# Antibody recognition of a helical surface on ComFB

The antibody Fv covered a largely helical surface of the competence protein ComFB from Spirochaetota. Its heavy chain lay over a stretch rich in leucine, methionine and tyrosine, while its light chain extended onto a more charged region near the target's N-terminus. All structures were modelled, and effects on binding were predicted from them rather than measured.

Target sequence: MDVEKNYDLSFLVSDTERMVLEELGRRLDDEIADGLCDCQDCVLDIAALALNRLKPRYHASLMGTLYAHAAEEGEYAESVRQAVAVAISKVKNNPAHS

Starting antibody: VH: QITLKESGPTLVKPTQTLTLTCSFSGFDPSAPDSLVGWIRQPPGKALEWLALIILPEGLSHTTSLKTRLTISKDTSKNQVVLTMTNMDPVDTATYYCARISANEETHSLTPSIWGQGTTVTVSS VL: ELVLTQPPSVSAAPGQKVTISCSGSSSKVEKNAISWYQQLPGTAPKLLIYDNNKRPSGIPDRFSGSKSGTSATLGITGLQTGDEADYYCGTLDLWTVDIVFGGGTELTVL

The two are predicted to dock like this:
């Protein structure tokens, strides 16, 4: 069965991916000014490293997704900030571009 | 019958903080899908979504204006409060609160019942 | 960024039919439910259509909604001078969980 043709996967939402990309967006300009490479490979490597350090949080319900957005403060949000910070440091020290 | 009414100042000066109150009735604020939202409309311009609050928990979700907006419920379960800091003439608009209806089958949030609006002018 | 595009204005004579389009900027809109709002001059918006094609209680059946792909349409038949208003489409952006409104369409009844 072709899952993508038979089911609407737009309702399957990753909070982790959204939060990582938002945190990276908040930090990129300052980090680039401080020596971080801004190429596609480096930015994607940062995102991937941060995502792989976090417990996934997926939602398929509307209210679940809404609660996740509304409760972005707290312990999980701090974990996201720390994962992005660690990923930036790693890519600064070992850039992904070849 | 669900009703909502906005109240607050009609004139604020640039840099001041705006506080608007939405007084509502006709639905249970303790229900898990009890949502109230805020929308604004500058004169002659389109509707702009601002924020919502999940009433039972008092948790809010705001747009990219997040650093300027705070949404809370008052000590009364039947009031929602919008606070917007550092007001600017571009924030001149009619501000609406609305009951937001959620539908899990269609994954929709719909401003189903609107207040009459309150016009806020930001001028020196 | 999700954008809903509407024509700035439409017009027709009393008794005629008009349609107002709402086009989404992304294929993601293909699955999203569309709502429609009427704003009479000097008044608050009122919900006309929700979930693409459903009418709340009190909305006459001469207002109809449909959706195909990334495009939605509001239909008004038997046009009346009291229908002269601004009309907005709206949807939920599932990524940001923000409601997005179209730019609005001014309906003139001539």

Numbering runs sequentially along each chain, and antibody residues are labelled heavy-chain or light-chain. Initially, the heavy-chain loops mainly engaged target A60 to H69, and the light-chain loops reached target D8, F11, E17, R18, L66 and H69. Each variant was built on and compared with the best design so far, termed the template.

## The heavy-chain loops and the hydrophobic helix

The first variant combined heavy-chain I54W, A102L and E104Q. The isoleucine had rested against target L66 and Y67, the alanine had grazed L62 and M63, and the glutamate had hydrogen-bonded to the backbone of that same pair. Predicted binding was essentially unchanged, and the template was kept. No reliable pose emerged to show how the new side chains fitted.

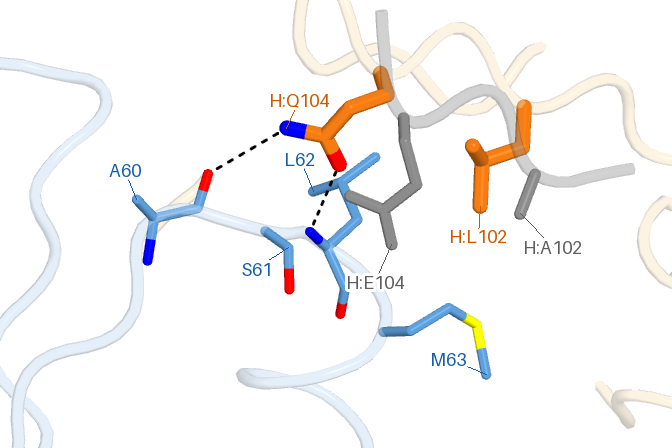
Heavy-chain E104Q and A102L beside target A60 to M63, with old side chains gray, new ones orange and target residues blue. Throughout, dashed lines are the polar contacts of just the one model drawn; the discussion ignores those that don't recur across predictions.

Heavy-chain D33Y, L59F and L109K replaced residues that had, respectively, brushed target M63 and packed against Y67 and L62. Computed binding went down. The pose was uncertain, although placing a charged lysine beside target L62 may have been costly.

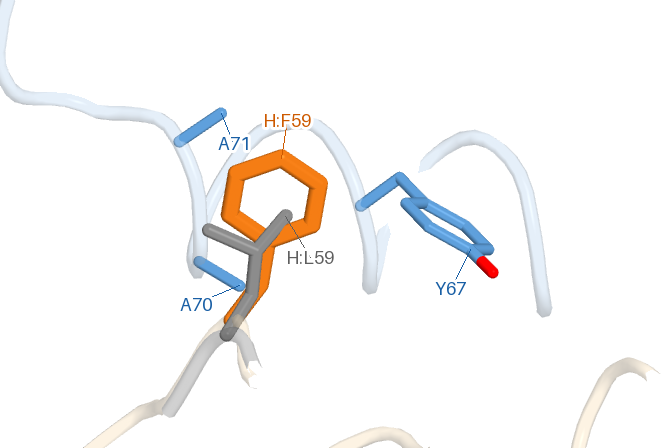
Heavy-chain L59F near target Y67, A70 and A71, with the variant superimposed on the template's pose.

Heavy-chain E57G removed a side chain that had packed against and hydrogen-bonded to target Y67, while heavy-chain S101T altered a position without stable contact. The variant ranked about level with the template and was not adopted. The heavy-chain P32 backbone gained a hydrogen bond to target Y67, perhaps compensating, while light-chain backbone bonds to target H69 disappeared.

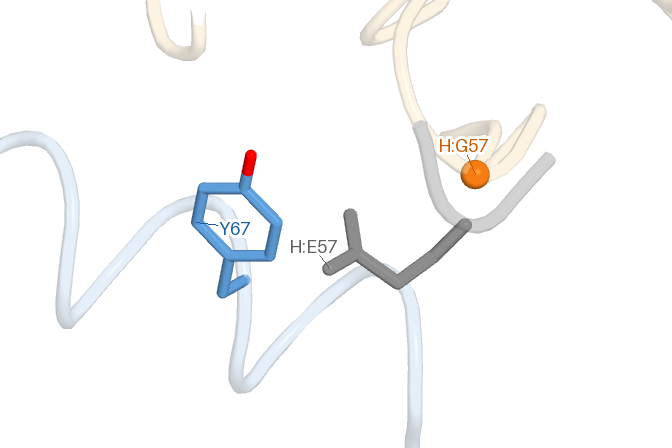
Heavy-chain E57G beside target Y67.

Heavy-chain H107A was combined with light-chain K31H and L94N. The histidine had contacted target F11, S61 and L62 and bonded to the A60 backbone, while the lysine had touched D8 and the leucine F11. This variant ranked lower. It could not be placed confidently, but reduced cover over the ring of target F11 was a plausible cause.

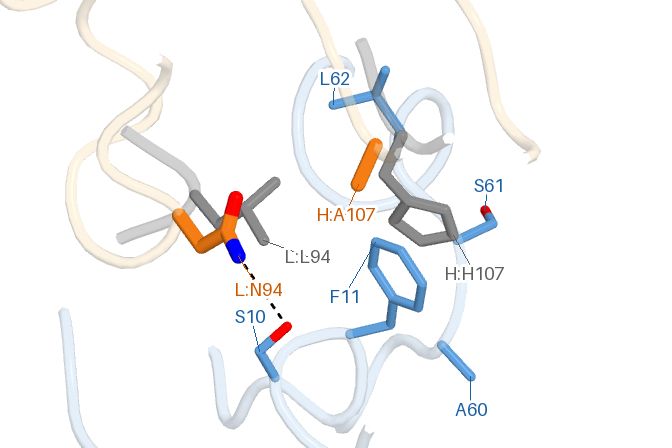
Heavy-chain H107A and light-chain L94N around target F11, A60, S61 and L62.

## CDR-L3 and the neighbouring loops

The next variant carried heavy-chain L59Y with light-chain W95F and T96W. The leucine had lain against target Y67 and the tryptophan against E17 and R18, and both light-chain residues had bonded to target H69 through their backbones. The modelled interface improved greatly, and this variant became the template. Light-chain F95 and W96 both packed against target R18 and L21, the phenylalanine also retaining E17, while heavy-chain Y59 reached target Y67 and A70. Nearby hydrogen bonds rearranged as well. Burial of target L21 and the aliphatic part of R18 under aromatic rings probably helped, although no change was tested alone.

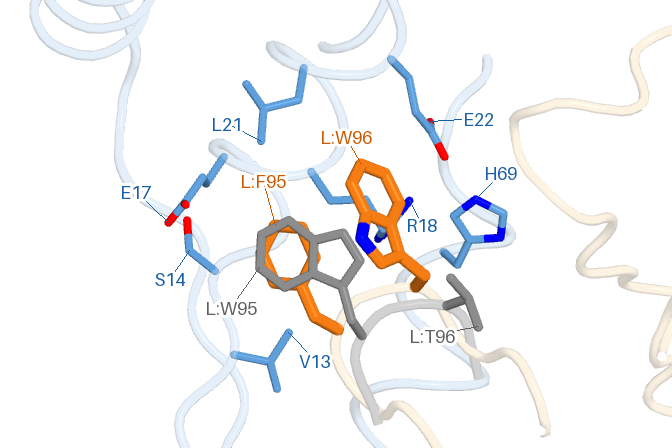
Light-chain W95F and T96W with target E17, R18, L21, E22 and H69.

Heavy-chain D33E and L109F were then joined by light-chain L94H. The aspartate had skimmed target M63, the heavy-chain leucine had contacted L62 and L66, and the light-chain leucine had sat among F11, V13 and T65. Predicted binding was sharply reduced. Without a dependable pose, a mismatch between polar histidine and that largely nonpolar site remained only a possibility.

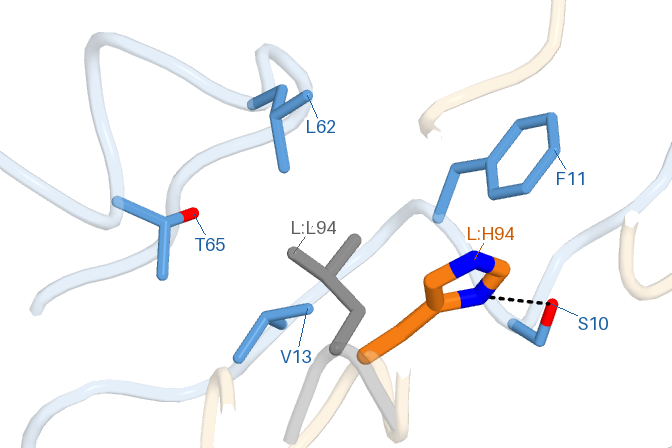
Light-chain L94H among target F11, V13, L62 and T65.

Another variant introduced heavy-chain L109I with light-chain K31N and F95W. The leucine had touched target L62 and L66, the lysine D8 and the Y7 backbone, and the phenylalanine E17, R18 and L21. Computed binding went down steeply, and the pose was unresolved. The restored tryptophan might have crowded light-chain W96, but either accompanying change could have been responsible.

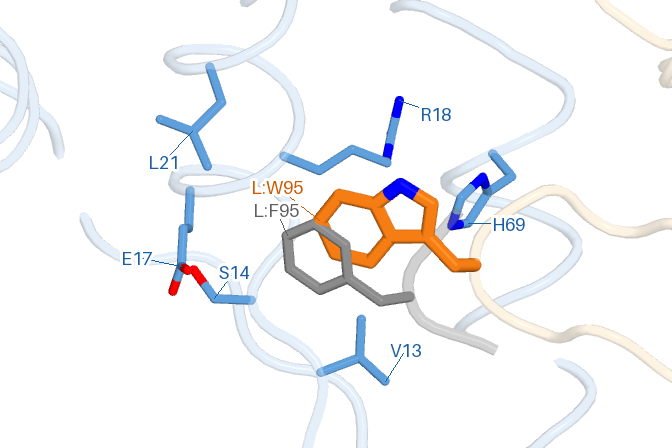
Light-chain F95W near target E17, R18, L21 and H69.

Light-chain F95Y added a hydroxyl to the ring lying against target E17, R18 and L21, and heavy-chain N103E altered a residue in marginal contact with target L62. The pair ranked far lower. No trustworthy structure was available to distinguish a poorly accommodated hydroxyl from an unfavourable new charge.

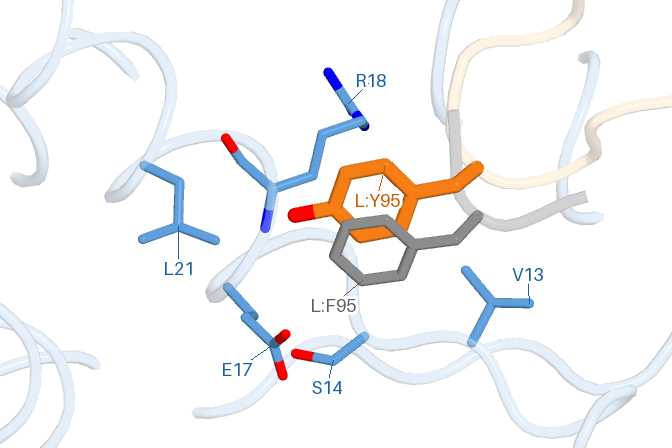
Light-chain F95Y with target V13, S14, E17, R18 and L21.

## CDR-H3 and the flanking contacts

Heavy-chain E104D shortened the glutamate that had packed against target L62 and M63 and bonded to their backbone, while heavy-chain L109F enlarged the leucine on target L62 and L66. Together they were predicted to impair binding. Aspartate kept the hydrogen bonds but not the packing, and phenylalanine additionally reached target M63. Despite other gains, CDR-H2 lost contacts with target L66 and Y67, suggesting that the heavy chain had settled less favourably.

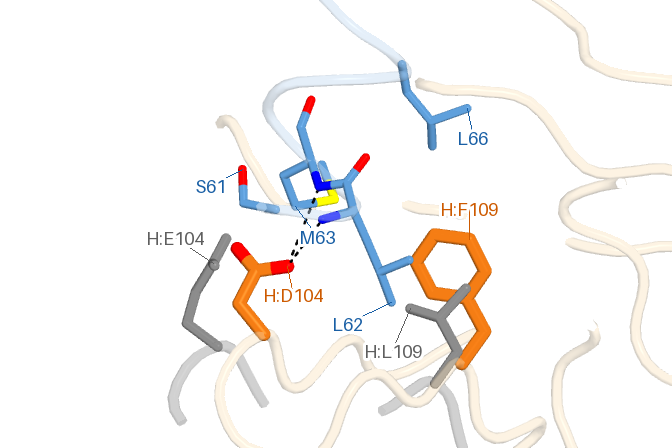
Heavy-chain E104D and L109F against target S61, L62, M63 and L66.

Heavy-chain E104L replaced the same backbone-binding glutamate, alongside light-chain L94Y at the leucine touching target F11, V13 and T65. The modelled interface deteriorated. The tyrosine preserved that packing and bonded to the target backbone at S61 and L62, but the new leucine offered packing alone, and heavy-chain H107 lost its bond to target A60. A carboxylate suits the free backbone amides at the start of a helix, so its removal may have outweighed the tyrosine's gains.

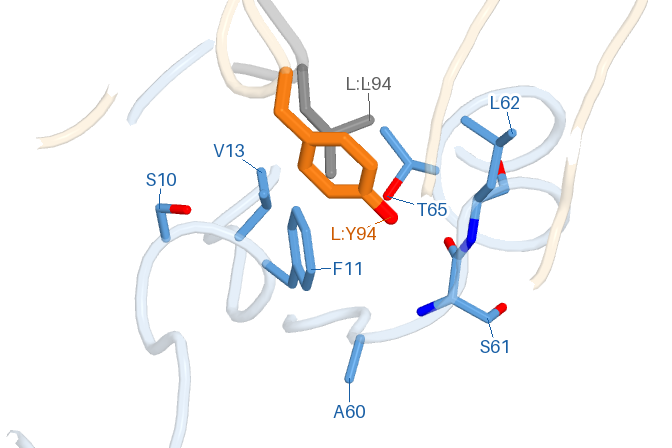
Light-chain L94Y amid target F11, V13, S61, L62 and T65.

Heavy-chain P56N was tested with light-chain K54Q and W96V. The proline had scarcely reached target Y67, the lysine had lacked a steady partner, and the tryptophan had covered R18 and L21. Computed binding went down markedly. The asparagine bonded to target Y67 and the glutamine stayed out of contact, but the valine only grazed R18 and H69. Loss of the broad aromatic surface seemed the likeliest cause.

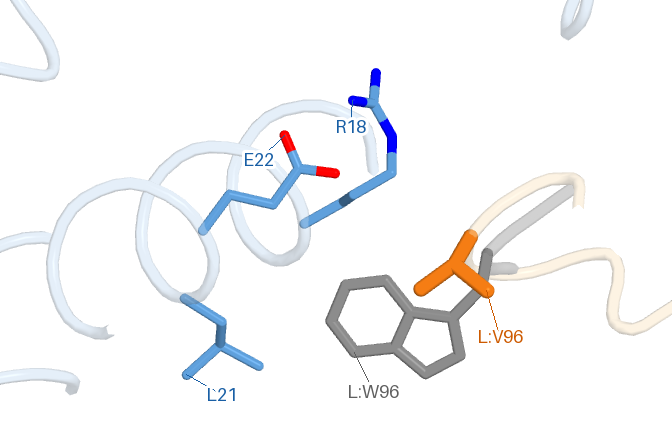
Light-chain W96V opposite target R18, L21 and E22.

Heavy-chain E57R, E104I and H107L replaced, respectively, a glutamate resting on target Y67, the partner of the L62 and M63 backbone, and the histidine bonded to A60. Predicted binding was greatly reduced. No pose was convincing, but neither aliphatic side chain could have reproduced those hydrogen bonds, which probably contributed.

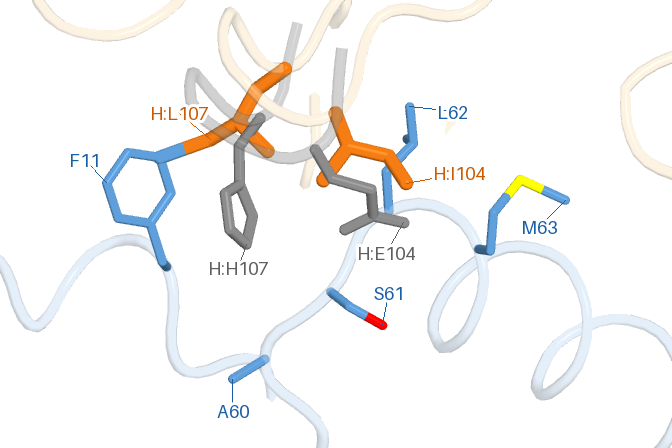
Heavy-chain H107L and E104I beside target F11 and A60 to M63.

## The rim and centre of the interface

Light-chain N32R and D98E both altered residues without persistent target contacts. The variant ranked higher and became the template. The arginine formed a salt bridge with target D8, hydrogen-bonded to S10 and packed against F11, while the glutamate remained unengaged. Heavy-chain H107 also gained a bond to the target L62 backbone. Arginine's reach and charge offered the more likely explanation, though the changes were not separated.

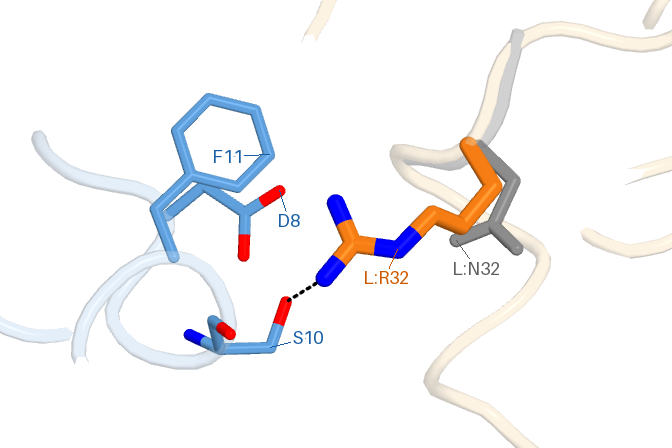
Light-chain N32R with target D8, S10 and F11.

Heavy-chain L35F accompanied light-chain L94I and F95N. The heavy-chain leucine had touched target L66, the light-chain leucine F11, V13 and T65, and the phenylalanine E17, R18 and L21. The modelled interface deteriorated severely. Its geometry was uncertain, but removing the ring from target L21 or reshaping either leucine could have disrupted packing.

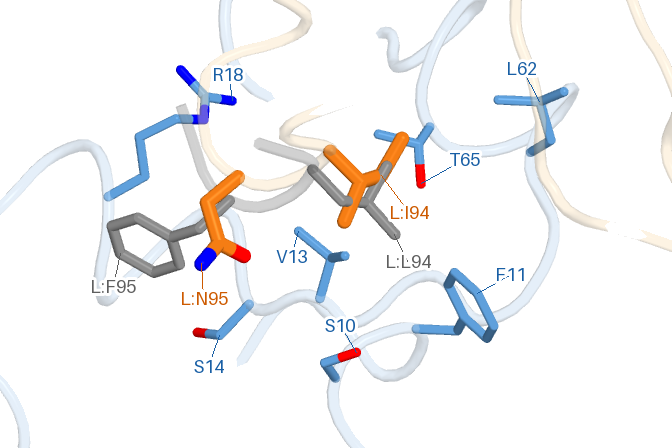
Light-chain L94I and F95N near target F11, V13, R18 and T65.

Heavy-chain P56N reappeared with heavy-chain S60I and light-chain A33V. The proline had made only glancing contact with target Y67, and the other two had no regular partners. Computed binding went up, and all three changes entered the template. The asparagine again bonded to target Y67, the isoleucine packed against L66, H69 and A70, and the valine made no lasting contact. These additions plausibly outweighed the lost contacts of heavy-chain H61 with target L66 and light-chain L94 with target T65.

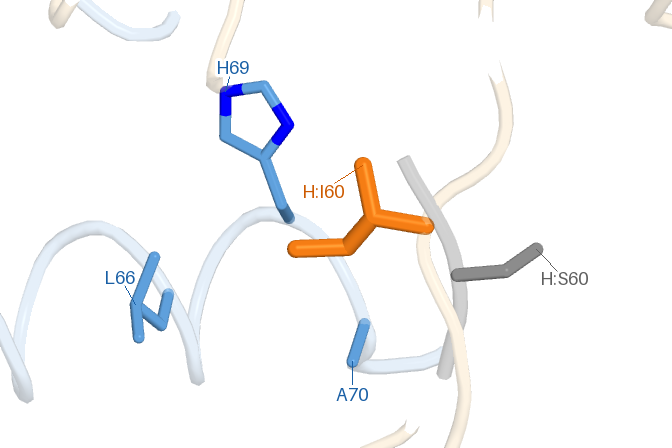
Heavy-chain S60I beside target L66, H69 and A70.

Heavy-chain D33S and L52D were combined with light-chain L94Q. The aspartate had brushed target M63, the heavy-chain leucine had rested on L66, and the light-chain leucine on F11 and V13. The variant ranked far below the template. It lacked a credible pose, although exchanging both leucines for polar residues probably left hydrophobic target surface poorly matched.

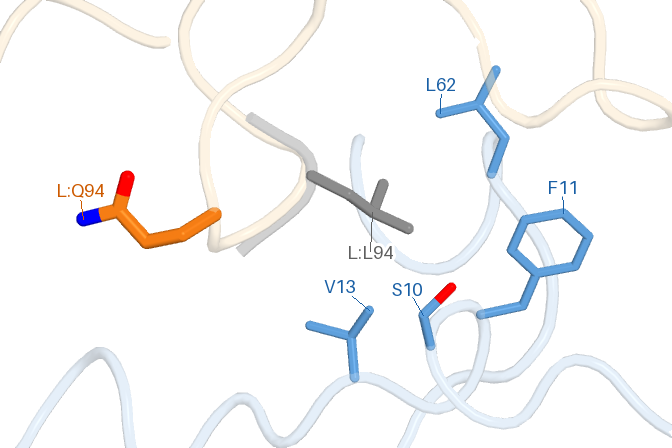
Light-chain L94Q near target F11, V13 and L62, with the variant overlaid on the template's pose.

## The interface as a whole

The best design carried heavy-chain P56N, L59Y and S60I with light-chain N32R, A33V, W95F, T96W and D98E, and it ranked far above the starting antibody. Its interface was predicted with moderate confidence. Light-chain R32 and heavy-chain Y59 were not among its steady contacts, leaving their roles tentative, and heavy-chain K66 lay near the like-charged target R26.

Final antibody: VH: QITLKESGPTLVKPTQTLTLTCSFSGFDPSAPDSLVGWIRQPPGKALEWLALIILNEGYIHTTSLKTRLTISKDTSKNQVVLTMTNMDPVDTATYYCARISANEETHSLTPSIWGQGTTVTVSS VL: ELVLTQPPSVSAAPGQKVTISCSGSSSKVEKRVISWYQQLPGTAPKLLIYDNNKRPSGIPDRFSGSKSGTSATLGITGLQTGDEADYYCGTLDLFWVEIVFGGGTELTVL

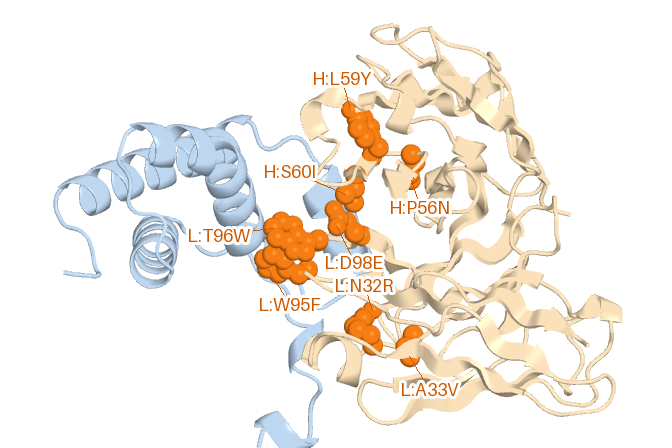
The whole final complex, with the target pale blue, the antibody pale orange and side chains differing from the start as orange spheres.

Overall, the predictions favoured hydrophobic cover combined with specific hydrogen bonds. Target L62, L66 and Y67 were met by aliphatic side chains at heavy-chain 52, 54, 60 and 109, with heavy-chain N56 as a polar partner for the tyrosine. The target backbone from A60 to M63 was best served by heavy-chain E104 and H107. Target R18 and L21 suited the aromatic pair of light-chain F95 and W96, and target F11 and V13 suited light-chain L94, with a possible further benefit from arginine near target D8.

Because changes were always grouped, the cautions were likewise inferences. The predictions disfavoured variants with aliphatic residues at heavy-chain 104 or 107, small side chains at light-chain 95 or 96, charge at heavy-chain 52 or 109, a bulky ring at heavy-chain 109, or polar replacements for light-chain L94.